# Designing a minibinder for a Phytophthora oxidoreductase

The target is an NADP-dependent oxidoreductase domain-containing protein from Phytophthora.

Target sequence: MQTEGILRDIGVSNFGELHLQRLAETWRVKPAVNQVELHPWLARADTVKYCEEQGIIMEAYSPLARAQKMHDRTLKLIASEVGATSAQVLIAWSLAKGFVALPKSVTESRIKENLEAAKLELTSEQMEKLNGLDTYFVTAWDPVKDHAV

Starting binder: SVSDKEIEDLLNIVRRFAKENGFTVTAEEIIRKGDFVIILLKFRSKKSGEPVYFVMLYNKKKDVGAAQSSDGNALLVVRDGEATLILREELRRQ

Predicted starting complex, target first:
Amino acid sequence: MQTEGILRDIGVSNFGELHLQRLAETWRVKPAVNQVELHPWLARADTVKYCEEQGIIMEAYSPLARAQKMHDRTLKLIASEVGATSAQVLIAWSLAKGFVALPKSVTESRIKENLEAAKLELTSEQMEKLNGLDTYFVTAWDPVKDHAV
Amino acid sequence: SVSDKEIEDLLNIVRRFAKENGFTVTAEEIIRKGDFVIILLKFRSKKSGEPVYFVMLYNKKKDVGAAQSSDGNALLVVRDGEATLILREELRRQ
Repeated sequence: MQTEGILRDIGVSNFGELHLQRLAETWRVKPAVNQVELHPWLARADTVKYCEEQGIIMEAYSPLARAQKMHDRTLKLIASEVGATSAQVLIAWSLAKGFVALPKSVTESRIKENLEAAKLELTSEQMEKLNGLDTYFVTAWDPVKDHAV
Repeated sequence: SVSDKEIEDLLNIVRRFAKENGFTVTAEEIIRKGDFVIILLKFRSKKSGEPVYFVMLYNKKKDVGAAQSSDGNALLVVRDGEATLILREELRRQ
């Protein structure tokens, strides 16, 4: 049963720029949030730019790339430079981009640990180095590309 | 940067939403980052007394806030002076 869920459900997931443009032809309430896989190795510049222009907040799922890139030398060097964990650097990168990007946690101690990443100040040079890691590395199924029009 | 008044206006919207839905809420941490602010929100159910945490990112330039619950089951959006809750199954691609 289709309800007025679009009017009450102002979030979407796995929508690329073309998907959002097609949705815009019919939406009555613009989505406030688009949740996609986002991390330095999958930064999705076209989707992010479109959402910023529309006032749609990006929500990063798998902001740690499912730990598959924790060996990355650039990441480890920056973590050492700022005195933080690699996970905190990845969260800090997403937050600096304006993404909602906290790993799921039910413990108060883990929630507060993840918030310490919000206090990190990554320099412009550090951000540029992390931005340079973008290789369209997908850790899971990529419906953004699978639904390309 | 985000002013104290802008943060307080945002929190009043969240408090009104909490009251309407049977919760109290407190801002446990407020971290300013240029044109956005990150807020740890602790909701406490008046019925069960159990806390639920949301971490909100508010973007001043767009006047939009989005907060994911710490357990990943809910998203709270503040836009146009209103707060809206979105549940986990509605956020997944199904």

All structures and binding effects here are computed predictions, not laboratory measurements.

## The sheet and the tail

Q: What do G65R and R92K do to the starting binder?

A: They are expected to help, and this candidate becomes the reference, the best design so far. Binder Arg92 only grazed target Ser13, whereas Lys92 forms backbone hydrogen bonds with target Gly11 and Ser13 and rests against Val12. Position 65 stays marginal to target Ile57. The pose also shifts, so neither substitution can claim the gain alone.

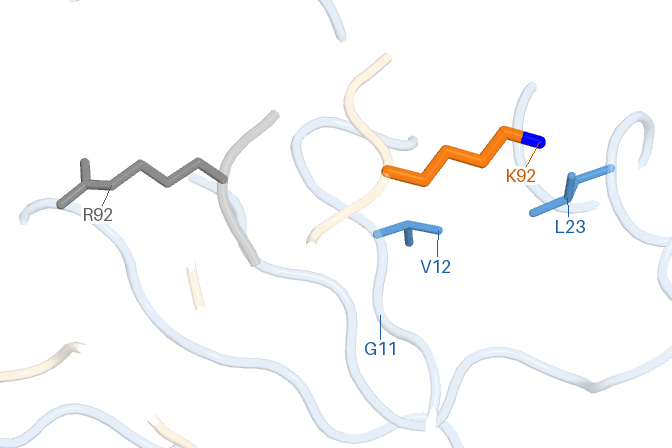
R92K near target Gly11, Val12 and Leu23, with the old side chain gray, the new one orange and target residues blue. Each close-up shows one of several predicted models, with close polar atoms joined by dashes; the text goes by what most predictions agree on, which may be fewer bonds.

Q: What follows from I38V and V55F, on neighboring strands?

A: This pair is also expected to help, and joins the reference. Binder position 38 still meets target Ala118, and position 55 still meets target Leu102 and Leu115. A larger ring beside a smaller branch may fit this hydrophobic patch more snugly. Elsewhere, binder Gln68 gains a hydrogen bond to target Glu59.

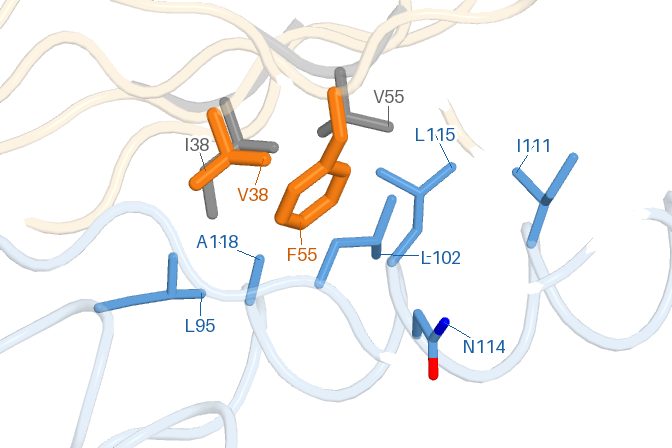
V55F and I38V with target Leu95, Leu102, Leu115 and Ala118.

Q: How does a candidate with L75K and K92T fare?

A: The substitutions are expected to hurt and are dropped. Binder Lys75 makes a salt bridge with target Glu59 but gives up leucine's packing against target Val33 and Val100. Thr92 loses the backbone bonds to target Gly11 and Ser13. The new charge pair apparently cannot repay these losses.

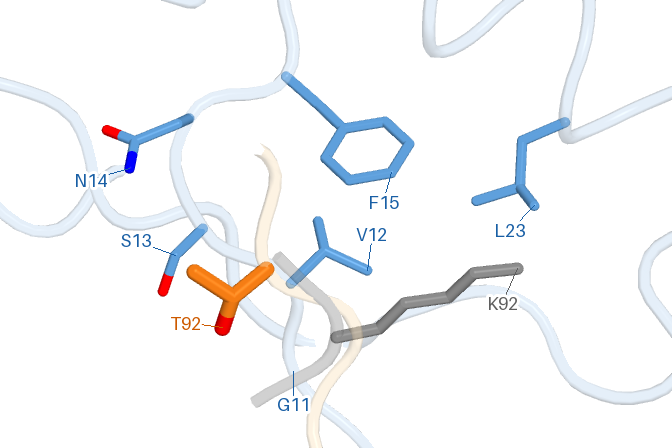
K92T beside target Gly11 through Phe15.

Q: What about L40I with R65D?

A: Expect this combination to hurt badly; the reference stands. Binder Leu40 reached target Ile111 and Leu115, while isoleucine, which branches closer to the backbone, reaches only Leu115. Asp65 reverses a charge but skims target Ile57 just as arginine did, so the contacts say little about its share.

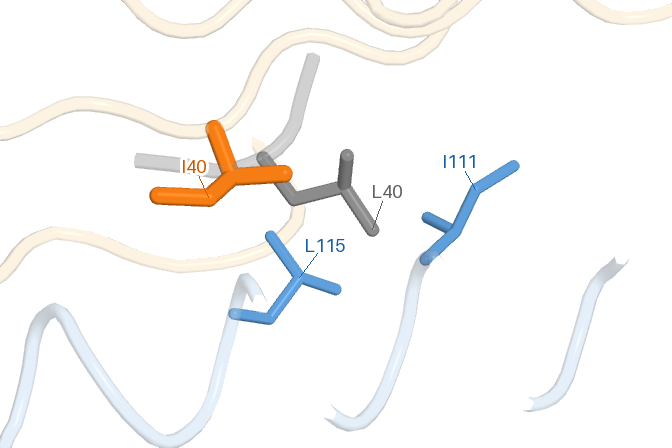
L40I with target Ile111 and Leu115.

Q: Does it matter if I31V and N59A shorten two side chains?

A: Yes, they are expected to hurt greatly and are discarded. Binder Val31 keeps target Leu115, Ala118 and Lys119 as partners, while Ala59 loses a faint contact around target Leu95. The pose shifts, and binder Phe55 leaves target Leu102 and Leu115, which may matter more than either local change.

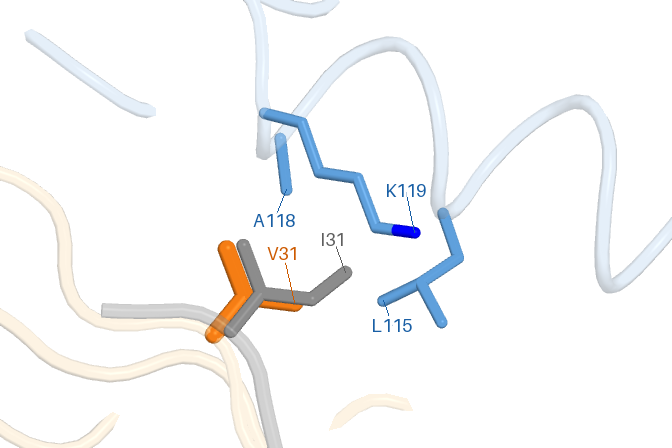
I31V against target Leu115, Ala118 and Lys119.

## The tail and the outer strands

Q: What happens with D71E and K92R?

A: Little change is expected, so the reference stays. Binder Glu71 reaches target Val106, which aspartate only brushed. Arg92 keeps the backbone bonds to target Gly11 and Ser13, suggesting that they do not require lysine.

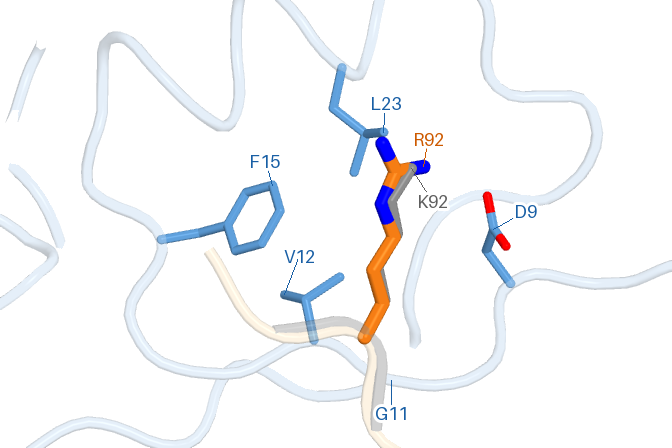
K92R near target Gly11, Val12 and Phe15.

Q: Where do E29S and I86V lead?

A: They are expected to hurt and are not kept. Binder Ser29 largely loses glutamate's contact with target Leu115, and position 86 moves from target Asp9 to Val33. Binder Leu91 also lets go of target Gly11 and Ser13, so the tail may be less well seated.

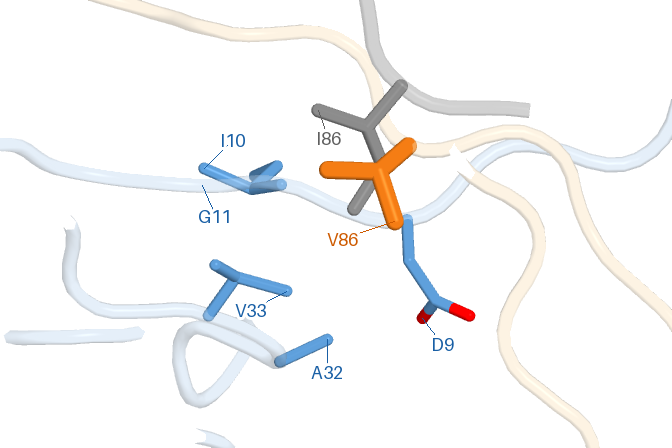
I86V among target Asp9, Ile10 and Val33.

Q: And the pair L75Y and I86M?

A: It too is expected to hurt, leaving the reference unchanged. Binder Tyr75 keeps target Val33, touches Glu59 and hydrogen-bonds to Gln35, but loses Val100. Met86 extends its reach from target Asp9 to Ile10, Gly11 and Val33. Meanwhile binder Gln68 loses its bond to the backbone of target Leu102. Extra contacts need not mean a better fit.

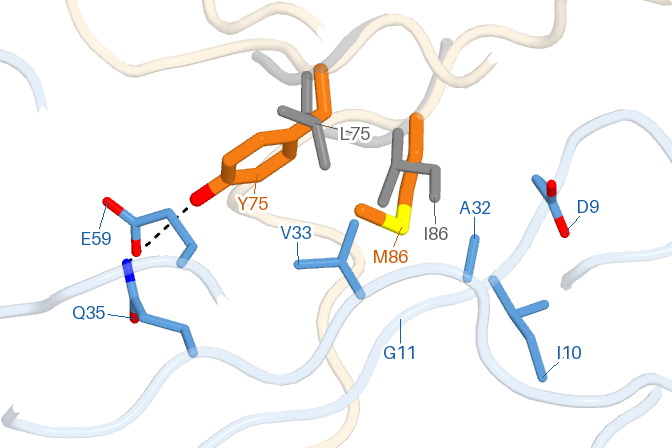
I86M and L75Y with target Asp9, Ile10, Val33, Gln35 and Glu59.

Q: How do R79N and L91F compare with the reference?

A: They are expected to hurt and are set aside. Binder Arg79 lay on target Ala32 and formed a salt bridge with Asp9, despite the like charge of target Lys30 nearby. The shorter, neutral asparagine makes no lasting contact. Phe91 trades target Ser13 for Val33. The lost bridge is a plausible cause, though it is not isolated.

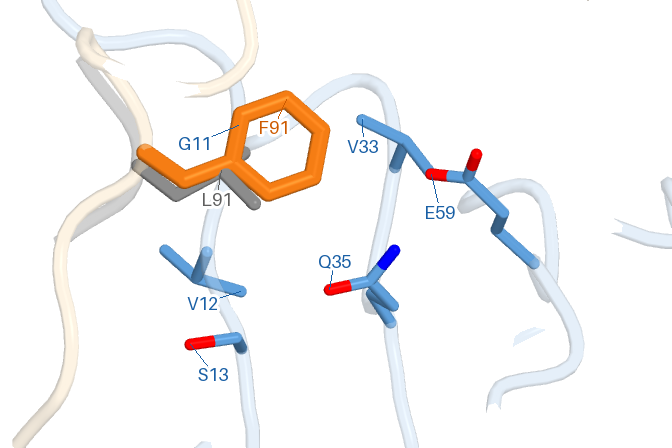
L91F near target Gly11, Val12, Ser13, Val33 and Gln35.

## The loops and the central strands

Q: What do two arginines, K62R and Q94R, bring?

A: They are expected to make no real difference and are not adopted. Binder Arg62 preserves lysine's salt bridge with target Glu52. Arg94 keeps glutamine's contacts and adds hydrogen bonds to target His19 and the backbone of Pro143. Bonds at a chain end may be too exposed to contribute much.

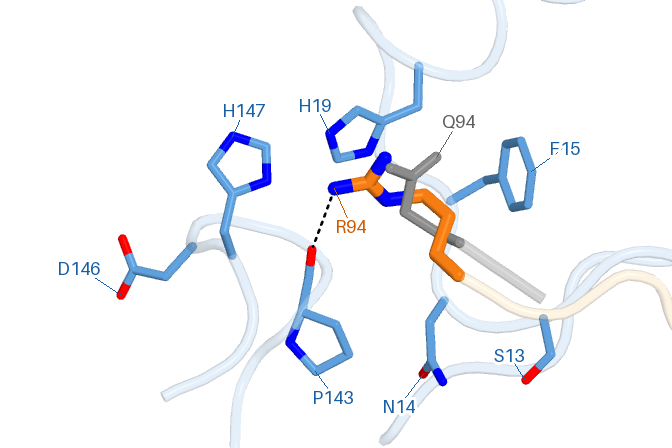
Q94R with target Ser13, Phe15, His19 and Pro143.

Q: What if R65N and D71N remove two charges?

A: The candidate is dropped, as the pair is expected to hurt. Binder Asn65 remains at the fringe of target Ile57, and Asn71 at the fringe of target Lys104 and Ser105. These faint contacts do not explain the result, although both candidates that replace Arg65 fare worse.

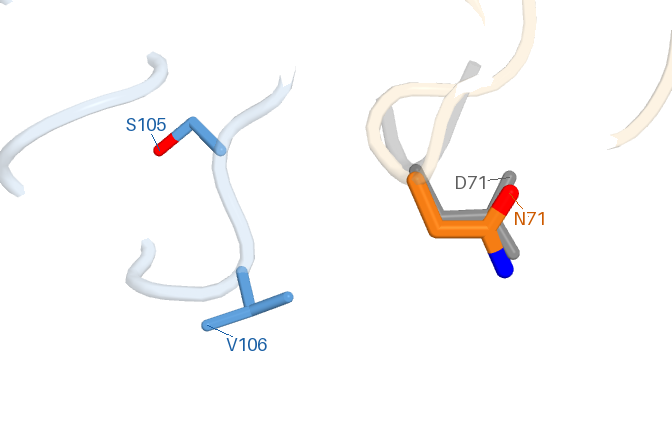
D71N beside target Ser105 and Val106.

Q: How does the fourth strand respond to A66V and Q68E?

A: These are expected to hurt, and the reference holds. Binder Val66 sits more firmly on target Ile57 and Val100 than alanine did. Glu68, however, loses glutamine's hydrogen bonds to target Glu59 and the Leu102 backbone. It also sets a negative charge beside Glu59, a likely source of repulsion.

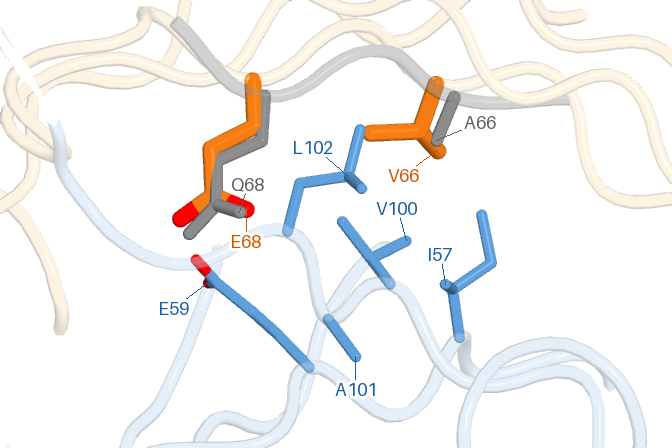
Q68E and A66V with target Ile57, Glu59, Val100 and Leu102.

Q: What comes of the aromatic substitutions D71F and K92W?

A: Predicted binding hardly moves, and neither is kept. Binder Phe71 gains a contact with target Val106. Trp92 touches target Val12 and retains the backbone bonds to Gly11 and Ser13. Quite different side chains thus support this pairing; threonine, which did not, branches close to the backbone.

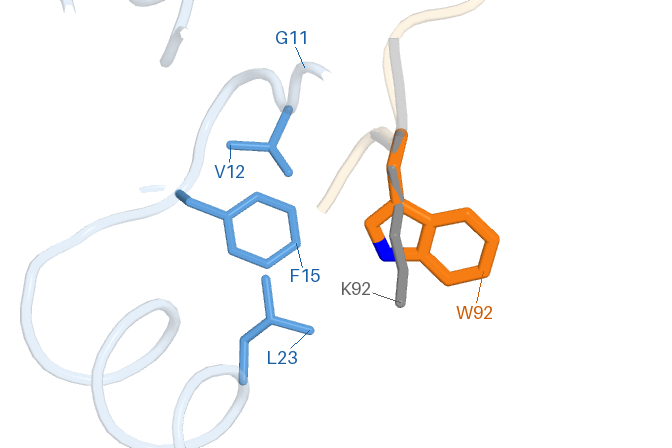
K92W near target Gly11, Val12 and Phe15.

Q: What is the effect of K62A with S70N?

A: The pair is expected to hurt severely and is discarded. Binder Ala62 cannot form the salt bridge with target Glu52. Asn70 keeps serine's bonds to target Ser105 and its contact with Ile111, while binder Gln94 loses its backbone bond to target Ser13. The missing bridge is a reasonable suspect, but Asn70 may contribute.

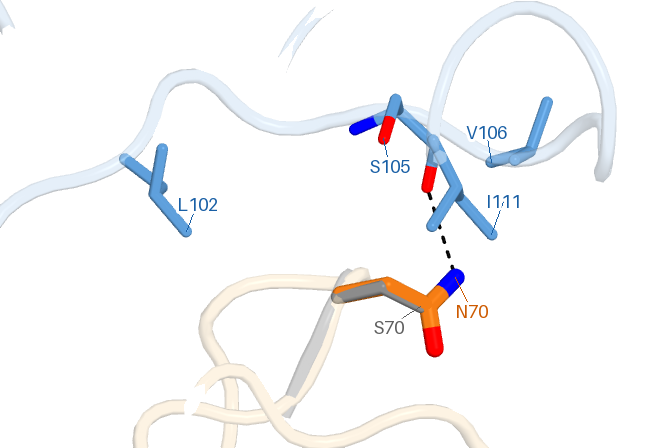
S70N with target Leu102, Ser105, Val106 and Ile111.

Q: How about Y53F and S69D?

A: They are expected to hurt, so the reference remains. Binder Phe53 leans on target Ile111 as tyrosine did, and position 69 has no stable target contact before or after. The contacts offer no explanation.

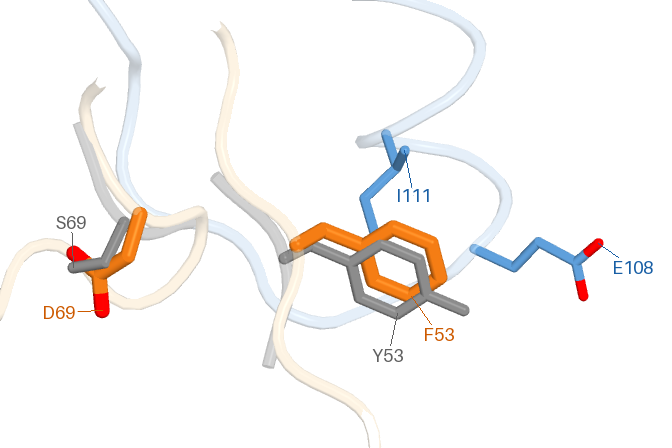
Y53F near target Glu108 and Ile111.

Q: What changes with two methionines, Q68M and Q94M?

A: They are expected neither to help nor to hurt, and are left out. Binder Met68 loses glutamine's hydrogen bonds but lies against target Glu59 and Val100. This suggests that glutamate's charge was more troublesome than its missing bonds. Met94 keeps the backbone bond to target Ser13 and the contacts with Asn14, Phe15 and His19.

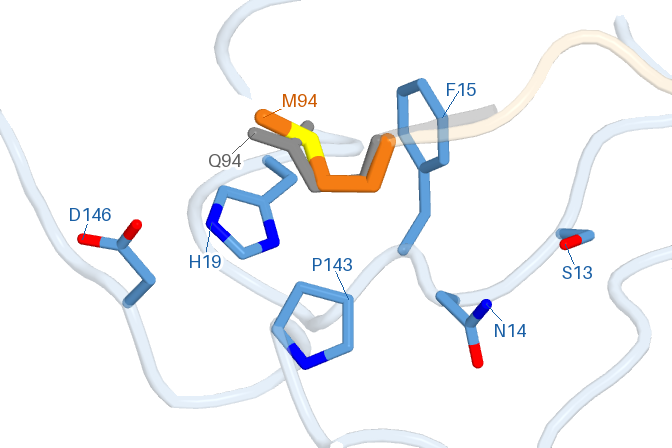
Q94M beside target Ser13, Asn14, Phe15 and His19.

## The rim of the interface

Q: What do F36R and E82V do?

A: Together they are expected to help, giving a new reference. Binder Phe36 lay on target Leu95 and Ala96. Arginine keeps Leu95 and adds hydrogen bonds to the backbone of target Ala118 and Leu120, plausibly suiting a site where a hydrophobic surface meets free carbonyls. Position 82 goes from no contact to brushing target Leu7. Binder Phe17, Asn21 and Phe23 also meet the target's N-terminus, though they did so in the preceding candidate without benefit.

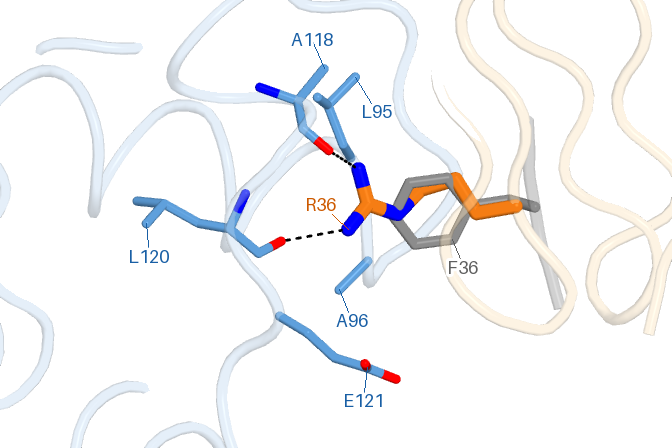
F36R with target Leu95, Ala96, Ala118 and Leu120.

Q: How do K62M and L87P fare?

A: They are expected to hurt and are not carried forward. Binder Met62 still touches target Lys97 and Gly98 but cannot form the salt bridge with Glu52. Pro87 loses leucine's contact with target Thr3, and the N-terminal contacts of binder Phe17, Asn21 and Phe23 disappear. Proline lacks a backbone NH and may disturb this strand.

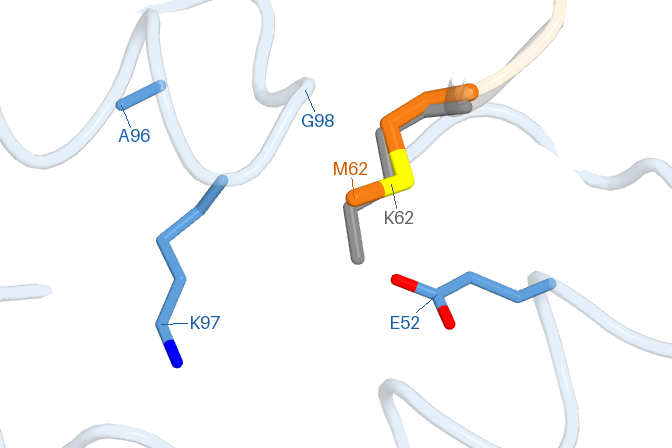
K62M near target Glu52, Lys97 and Gly98.

## What this target wants

The best design carries G65R, R92K, I38V, V55F, F36R and E82V. It is predicted to bind far better than the start, with a confidently modelled interface.

Final binder: SVSDKEIEDLLNIVRRFAKENGFTVTAEEIIRKGDRVVILLKFRSKKSGEPVYFFMLYNKKKDVRAAQSSDGNALLVVRDGVATLILREELKRQ

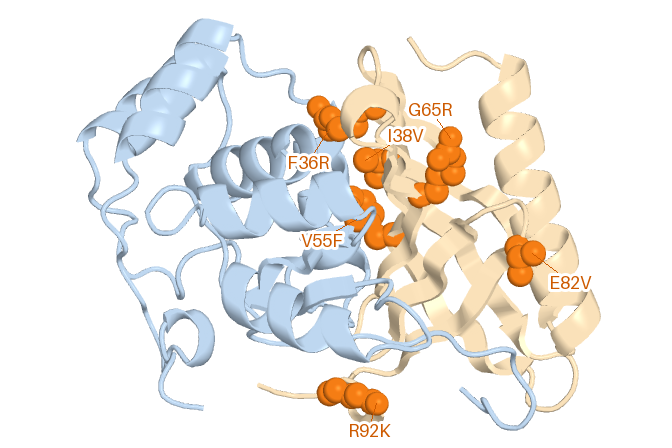
The final complex, with the target pale blue, the binder pale orange and side chains that differ from the start as orange spheres.

Because substitutions come in pairs, preferences at single positions remain inferences. The predictions favor a hydrophobic face: binder Ile31, Val38, Leu40 and Phe55 over target Leu102, Ile111, Leu115 and Ala118, and binder Leu75 on target Val33 and Val100.

Around that face, they favor long, positive side chains: binder Lys62 or Arg62 for target Glu52, Arg79 for target Asp9, and Arg36 for the backbone of target Ala118 and Leu120. Binder Arg65 is worth keeping, though its role is unclear. Binder position 68 suits neutral glutamine or methionine. The tail should keep its backbone pairing with target Gly11 and Ser13, with latitude in the side chains at binder positions 92 and 94.

The predictions argue against a negative charge beside target Glu59, uncharged residues at binder positions 62 and 79, lysine or tyrosine at 75, threonine at 92, proline at 87, and changes that pull the hydrophobic face off its partners.